The target was an Hpt domain-containing protein from Bacteriovorax.

Target sequence: MEIMKDQQIVYLSRRQAEVAQLKESLAKDDFEFSQVVGHRLKGHGETFGFPQISALGVSLETAAKDRNMEKLKEIVKTLDDMVEENIRLINA

Starting binder sequence: DDDEEELRELARYFFEKIRKAAESGGGLTVKDVRRLVRIIHLMFKNNPDLSPEFRNELNQILKELKEIEKEVKKK

Every structure here was computed, and each effect on binding reflects how a model judged the predicted interface, with nothing measured.

## Round 1: Positions 3, 6 and 47

With D3Y, E6Y and N47E, the binder was predicted to bind far more weakly than the starting design. In its first helix, Asp3 had rested against the target's Arg40, and Glu6 had formed salt bridges with the target's Arg14 and Arg15. Its loop residue Asn47 had hydrogen-bonded to the target backbone at Gly43. The variant could not be placed reliably, but removing acids beside arginines was a plausible cost.

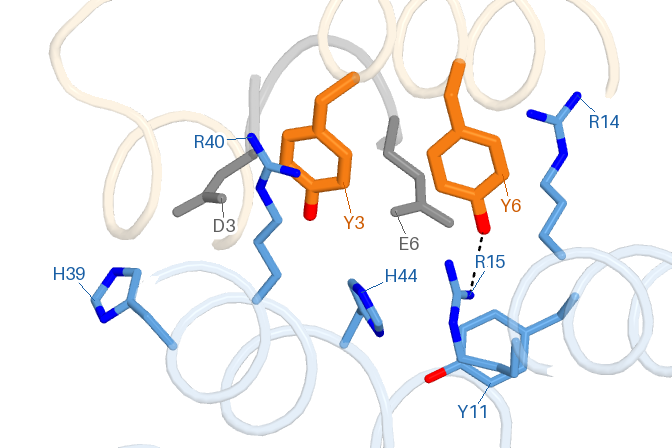
E6Y and D3Y are shown near the target's Arg14, Arg15 and Arg40, with old side chains gray, new ones orange and target residues blue. In every panel, a dashed line is a polar contact in that particular model; the discussion ignores those that don't recur across predictions.

## Round 2: The second helix

R35I, L42F and M43F made the modelled interaction much weaker. The binder's Arg35 had lain against the target's Met4 and hydrogen-bonded to its Gln7, while Leu42 and Met43 had covered the target's Thr47 and Phe48, respectively. An isoleucine side chain cannot make that bond, and the rings may have been too bulky, though no dependable pose emerged to check.

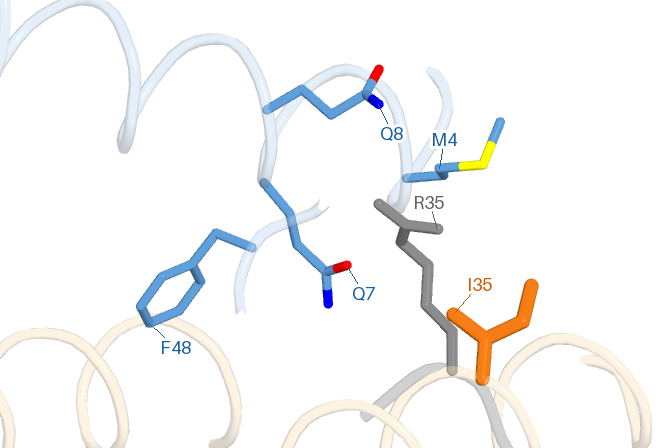
R35I is laid onto the earlier design's pose, near the target's Met4, Gln7 and Phe48.

## Round 3: The first helix

L7K, L10R and F14M were strongly disfavored by the calculation. The binder's Leu7, Leu10 and Phe14 had all leaned on the target's Phe48, with Leu10 also reaching its Arg14. The variant's placement was uncertain, but positive charges probably suited neither this oily patch nor the nearby arginine.

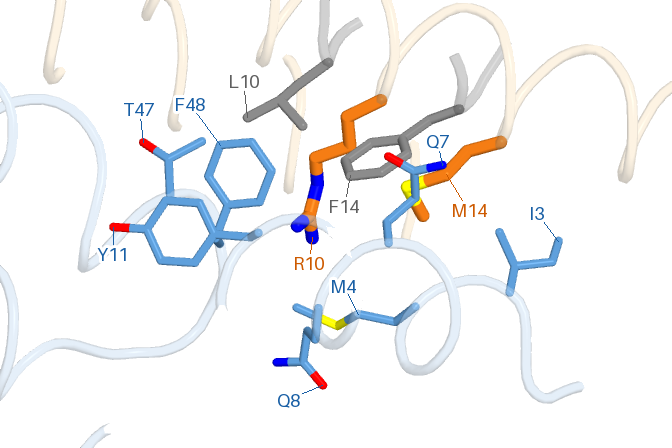
L10R and F14M are shown near the target's Met4, Gln7 and Phe48.

## Round 4: Positions 1, 16 and 60

D1S, E16K and Q60R gave much stronger predicted binding, and this became the working design. None of these positions, at the binder's tip and in its first and third helices, held a steady contact before or after. Yet the pose shifted. The binder's Leu7 moved from the target's Phe48 to its His44 and Thr47, Glu6 settled against Phe48, and Asp2 and Tyr13 let go of the target's Arg40 and Val10.

Together the changes made the binder less negative, which may have altered how it sat, but no single one could be credited.

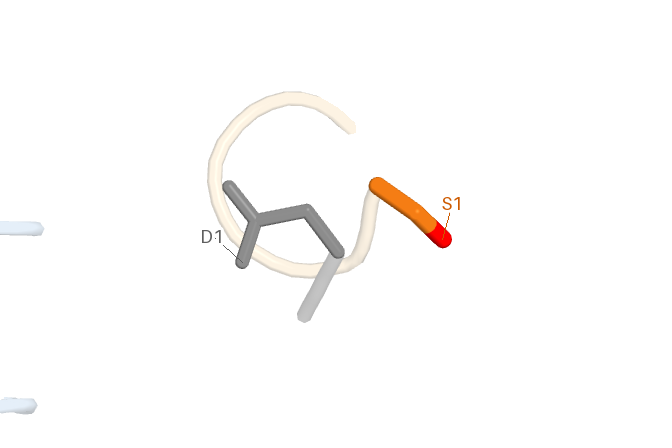
D1S is shown with no target residue close enough to be drawn.

## Round 5: Positions 13, 14 and 36

Y13F, F14W and L36D produced a far poorer predicted binder than the working design. Without its hydroxyl, binder residue 13 lost a hydrogen bond to the target's Asp6. Trp14 failed to keep phenylalanine's hold on the target's Met4, and Asp36 gave up leucine's contact with the target's Ile3. The binder's Leu10 and Ile39 also left Met4, suggesting that the fit around the target's oily N-terminal loop had loosened.

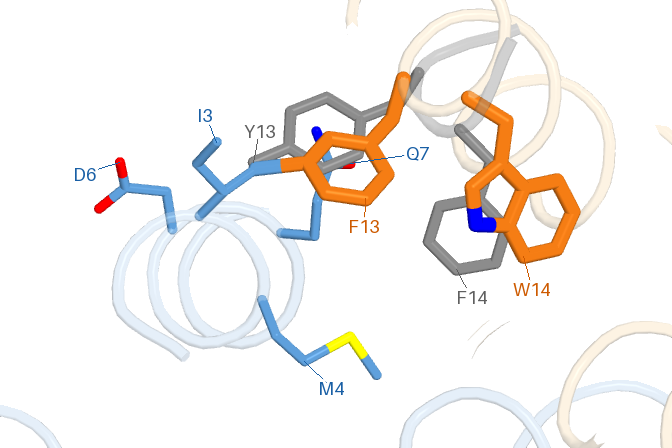
Y13F and F14W are shown beside the target's Ile3, Met4, Asp6 and Gln7.

## Round 6: Positions 3, 6 and 17

Predicted binding was much weaker with D3L, E6D and K17E. The binder's Leu3 lay against the target's Arg40, Gly43 and His44, but could not replace aspartate's salt bridge to Arg40. Its Asp6, a carbon shorter than glutamate, no longer paired with the target's Arg14 or Arg15, and Glu17 lost lysine's contact with the target's Ile3. The added packing apparently did not repay the lost charge pairs.

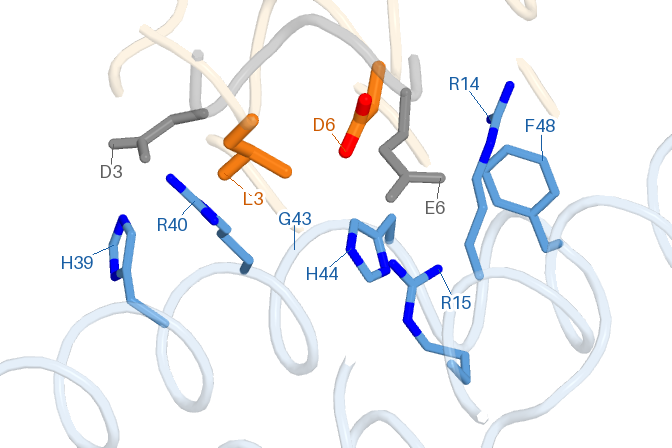
E6D and D3L are shown near the target's Arg14, Arg15, Arg40 and His44.

## Round 7: Positions 14, 35 and 61

With F14L, R35Q and I61M, the binder was predicted to bind more tightly, and it became the working design, retaining the round 4 changes. Its Leu14 touched the target's Ile3 as well as Met4, where phenylalanine had reached only Met4. Its Gln35 settled onto Ile3, which arginine had merely grazed, while Met61 in the third helix stayed clear of the target.

Some contacts faded, including binder Leu36 on Ile3 and Tyr13 on Met4. The smaller side chains at 14 and 35 may have fitted this loop better, though neither was tested alone.

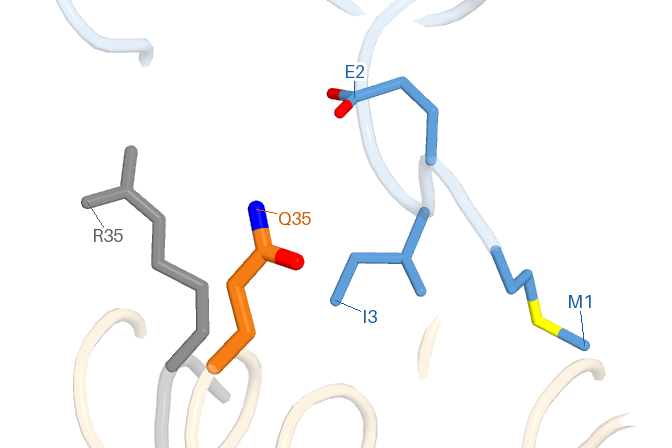
R35Q is shown beside the target's Met1, Glu2 and Ile3.

## Round 8: Positions 17, 42 and 45

The modelled interaction got much weaker with K17L, L42F and K45E. The binder's Lys45 had formed a salt bridge with the target's Glu46, and reversing its charge ended that contact. Its Phe42 covered the target's Glu46 and Thr47 as leucine had, and Leu17, like lysine, only skimmed the target. Setting an acid near another acid was the clearest suspect.

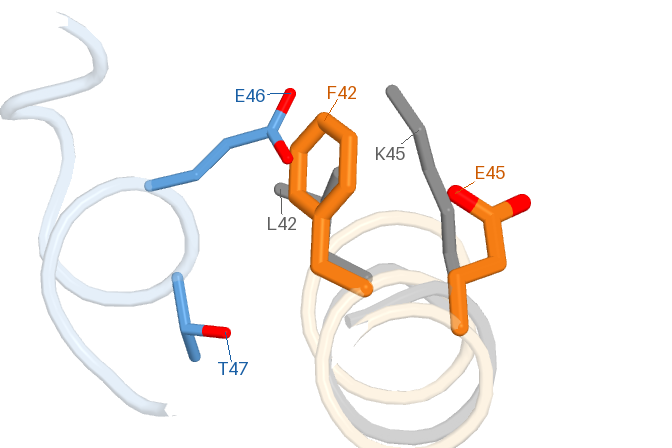
L42F and K45E are shown beside the target's Glu46 and Thr47.

## Round 9: Positions 32, 36 and 46

D32M, L36D and N46Y were disfavored by the calculation. The binder's Met32 lost aspartate's contact with the target's Ile3, which Asp36 only brushed. Its Tyr46 kept asparagine's hydrogen bond to the target's Glu46 and added packing there, but neighboring Lys45 lost its salt bridge to that glutamate, perhaps displaced by the ring. Elsewhere, the binder's Asp2 replaced Asp3 in pairing with the target's Arg40, and Glu6 left the target's Phe48.

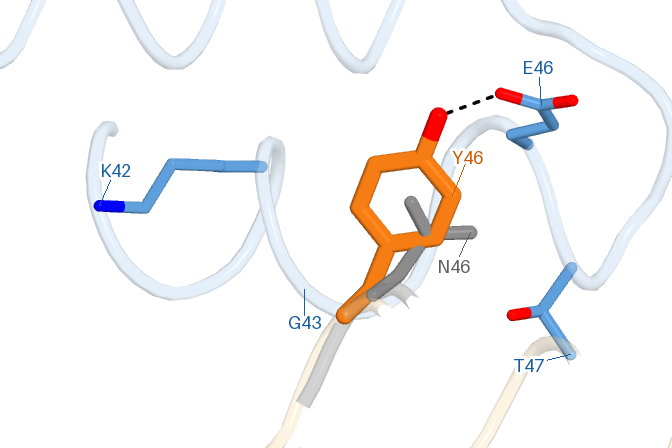
N46Y is shown near the target's Lys42, Gly43, Glu46 and Thr47.

## Round 10: Positions 7, 42 and 43

L7Y, L42V and M43L left the binder predicted to bind far more weakly. Its Val42 and Leu43 kept their predecessors' partners around the target's Thr47. Its Tyr7 added packing on the target's Phe48 and a hydrogen bond to the target backbone at Gly43. Meanwhile the binder's Asn47 lost its own bond there, and Glu6 lost Phe48 and its salt bridge to the target's Arg15. The large ring may have won its contacts at their expense.

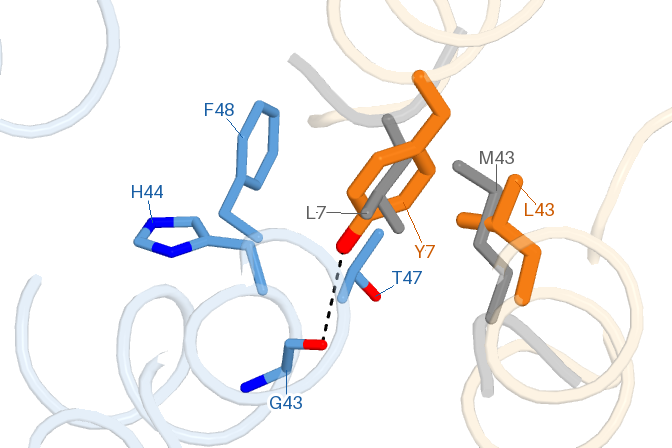
L7Y and M43L are shown near the target's Gly43, His44, Thr47 and Phe48.

## Round 11: Positions 42, 45 and 47

Predicted binding became far weaker with L42N, K45R and N47Q. The binder's polar Asn42 barely reached the target's Thr47, which leucine had covered. Its Arg45 kept a positive charge but lost the salt bridge to the target's Glu46, and the longer Gln47 lost the hydrogen bond to the target's Gly43. Side-chain shape seemed to matter here even when the chemistry was preserved.

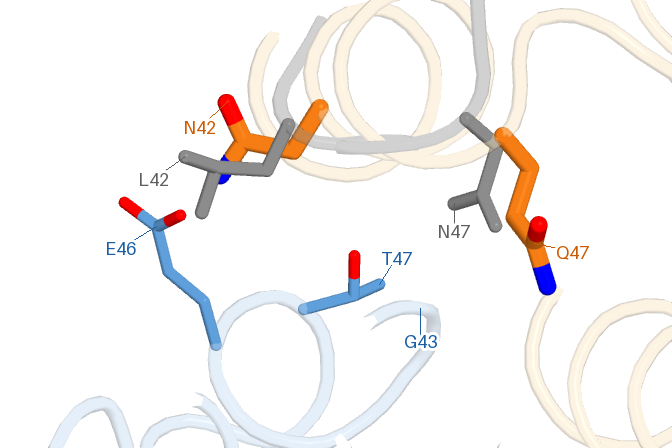
N47Q and L42N are shown beside the target's Gly43, Glu46 and Thr47.

## Round 12: Positions 6, 32 and 36

The variant carrying E6Q, D32L and L36Y was a much poorer predicted binder. Its Gln6 still lay on the target's Phe48, but offered only a hydrogen bond to Arg15 in place of salt bridges to the target's Arg14 and Arg15. Its Leu32 kept contact with the target's Ile3, which Tyr36 hardly touched and Gln35 now left. Since glutamine is close to glutamate in shape, the missing charge was a likely cause.

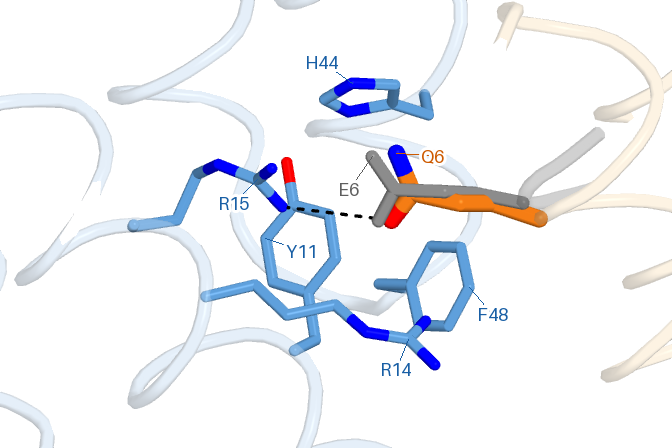
E6Q is shown near the target's Arg14, Arg15 and Phe48.

## Round 13: Positions 6, 7 and 32

The calculation strongly disfavored E6D, L7A and D32N. This time the binder's Asp6 paired with the target's Arg14, but missed Arg15 and Phe48, while Glu9 lost its own salt bridge to Arg14. The binder's Ala7 no longer reached the target's His44 or Thr47, and Tyr13 came away from the target's Asp6. Asn32 stayed on the target's Ile3. As in round 6, aspartate seemed too short to do glutamate's job.

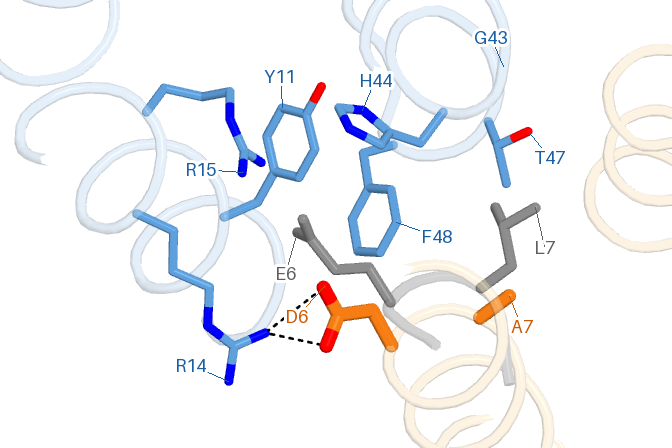
E6D and L7A are shown near the target's Arg14, Arg15, His44 and Thr47.

## Round 14: Positions 10, 35 and 37

L10F, Q35E and V37A made the modelled interaction far weaker. The binder's Phe10 kept leucine's contacts with the target's Met4, Gln7 and Phe48 and added Thr47. However, its Glu6 slipped off Phe48 and Leu7 off the target's His44, so the ring may have crowded them. Glu35 stayed on the target's Ile3, and binder position 37 remained out of contact.

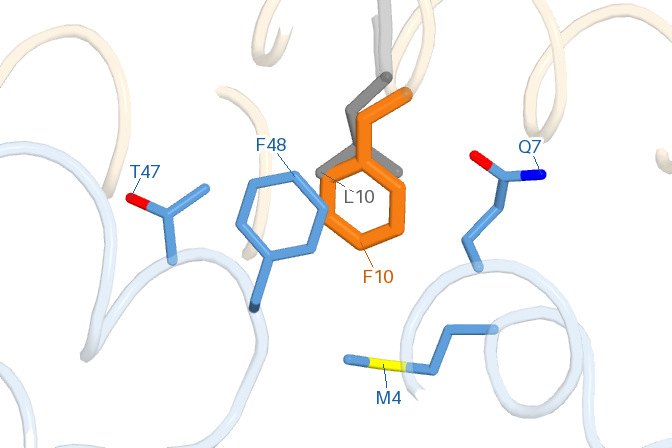
L10F is shown among the target's Met4, Gln7, Thr47 and Phe48.

## Round 15: Positions 2, 7 and 32

D2S, L7T and D32S left predicted binding about the same, and the working design stayed in place. The binder's Ser2 grazed the target's Arg40 as aspartate had, while Thr7 and Ser32 only brushed the target where their predecessors had sat against it. New contacts may have compensated, with the binder's Glu6, Gln35 and Ile39 reaching the target's His44, Met1 and Ile3, respectively.

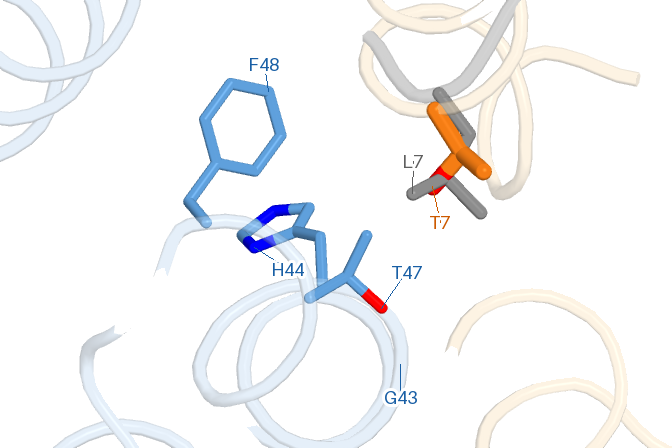
L7T is shown near the target's Gly43, His44, Thr47 and Phe48.

## Round 16: Positions 7, 14 and 17

With L7T, L14K and K17L, predicted binding was much weaker. The binder's Thr7 behaved as in round 15, which pointed toward the other changes. Its Lys14 hydrogen-bonded to the target backbone at Ile3 but gave up leucine's packing on Ile3 and Met4. Leu17 made no steady contact, and the binder's Tyr13 and Asp32 lost the target's Asp6 and Ile3. A charged side chain was probably a poor match for this oily loop.

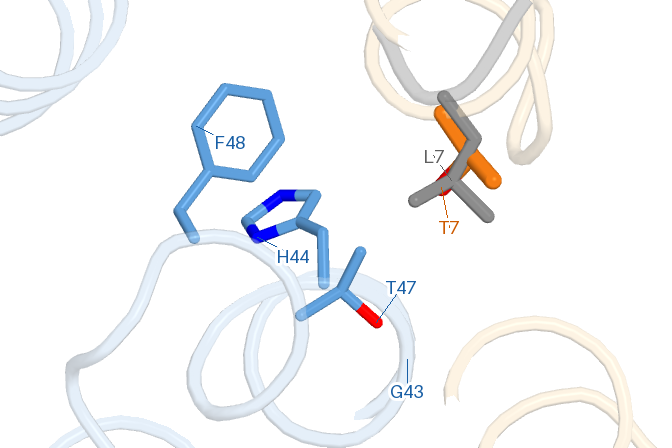
L7T is shown with the target's Gly43, His44, Thr47 and Phe48.

## Round 17: Positions 7, 13 and 27

The calculation was essentially indifferent to L7E, Y13K and G27A, so they were not carried forward. The binder's Glu7 only skimmed the target's Gly43 and His44. Its Lys13 kept contact with the target's Gln7 but lost tyrosine's hydrogen bond to Asp6. The target's Met1 gained contact with the binder's Lys17 and a light touch from Ala27 in a loop. Neither leucine at 7 nor tyrosine at 13 appeared indispensable.

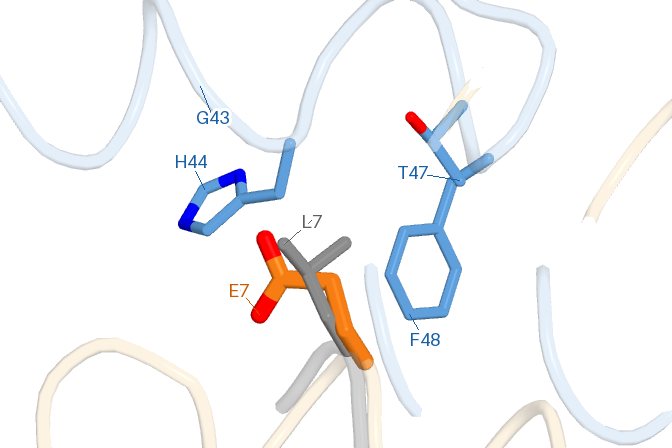
L7E is shown near the target's Gly43, His44, Thr47 and Phe48.

## Round 18: Positions 6, 9 and 32

E6F, E9L and D32E yielded a far poorer predicted binder. Its Phe6 nestled against the target's Tyr11, His44 and Phe48, but the salt bridges from binder positions 6 and 9 to the target's arginines vanished, and Leu9 found no partner. Its Leu7 also left the target's His44 and Thr47, while Glu32 stayed on the target's Ile3. Aromatic packing apparently could not substitute for charge pairing.

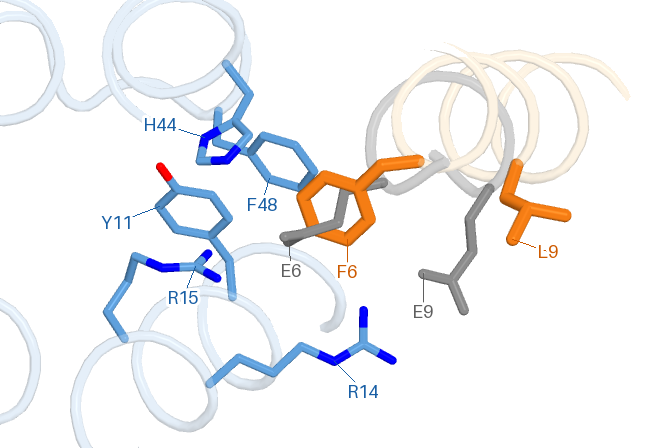
E6F and E9L are shown near the target's Tyr11, Arg14, Arg15 and Phe48.

## Round 19: Positions 14, 35 and 39

The binder was predicted to bind more weakly with L14M, Q35E and I39L. Its Met14 kept the target's Ile3 and Met4, and Leu39 kept Met4. Its Glu35 left Ile3 and only grazed Met4, and Tyr13 lost packing on the target's Asp6. These modest shifts did not clearly explain the outcome.

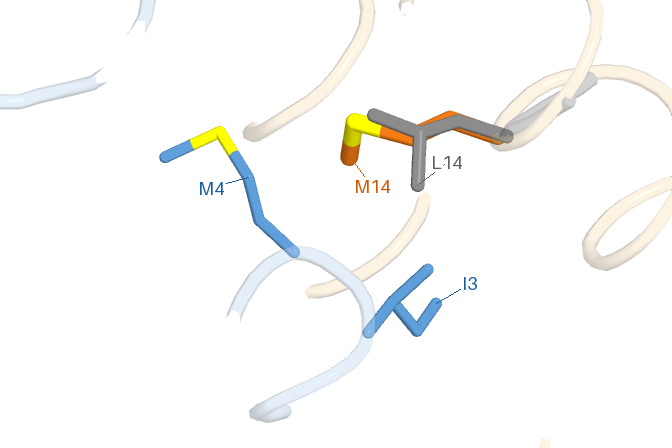
L14M is shown beside the target's Ile3 and Met4.

## What the predictions favored

The best design overall came from round 7. It carried D1S, F14L, E16K, R35Q, Q60R and I61M, and was predicted to bind far more tightly than the starting design, with a confidently modelled interface.

Final binder sequence: SDDEEELRELARYLFKKIRKAAESGGGLTVKDVRQLVRIIHLMFKNNPDLSPEFRNELNRMLKELKEIEKEVKKK

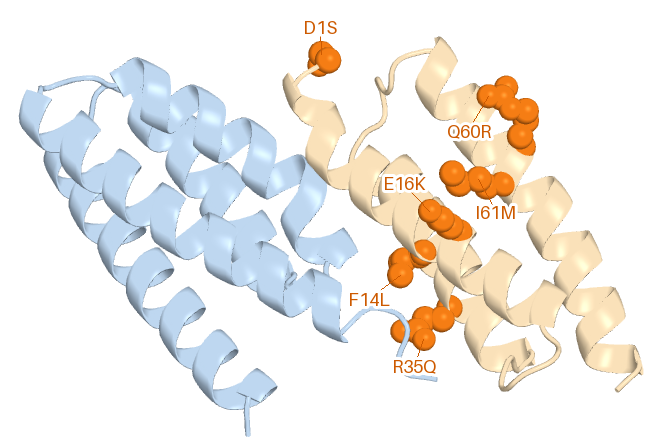
The final complex is shown with the target pale blue, the binder pale orange and side chains that differ from the start as orange spheres.

Because changes always came in groups, preferences at single positions remained inferences. The predictions favored acids on the binder's first helix: Asp3 facing the target's Arg40, Glu9 facing Arg14, and above all Glu6, long enough to reach Arg14 and Arg15 while resting on Phe48. Every variant that replaced Glu6 was a much poorer predicted binder.

They also favored medium-sized hydrophobic side chains, with the binder's Leu10, Leu14 and Ile39 around the target's Met4, and Leu42 and Met43 on its Thr47. Neutral Gln35 suited the target's Ile3. The binder's Lys45 and Asn46 engaged the target's Glu46, and Asn47 bonded to the target backbone at Gly43. Binder positions 2, 7, 13 and 32 tolerated some polar replacements, and positions outside the interface could still influence the pose.

The predictions argued against removing the arginine-facing acids, putting positive charges at binder positions 10 and 14, reversing the charge at 45, or adding bulky rings, whose extra contacts often came with the loss of existing ones.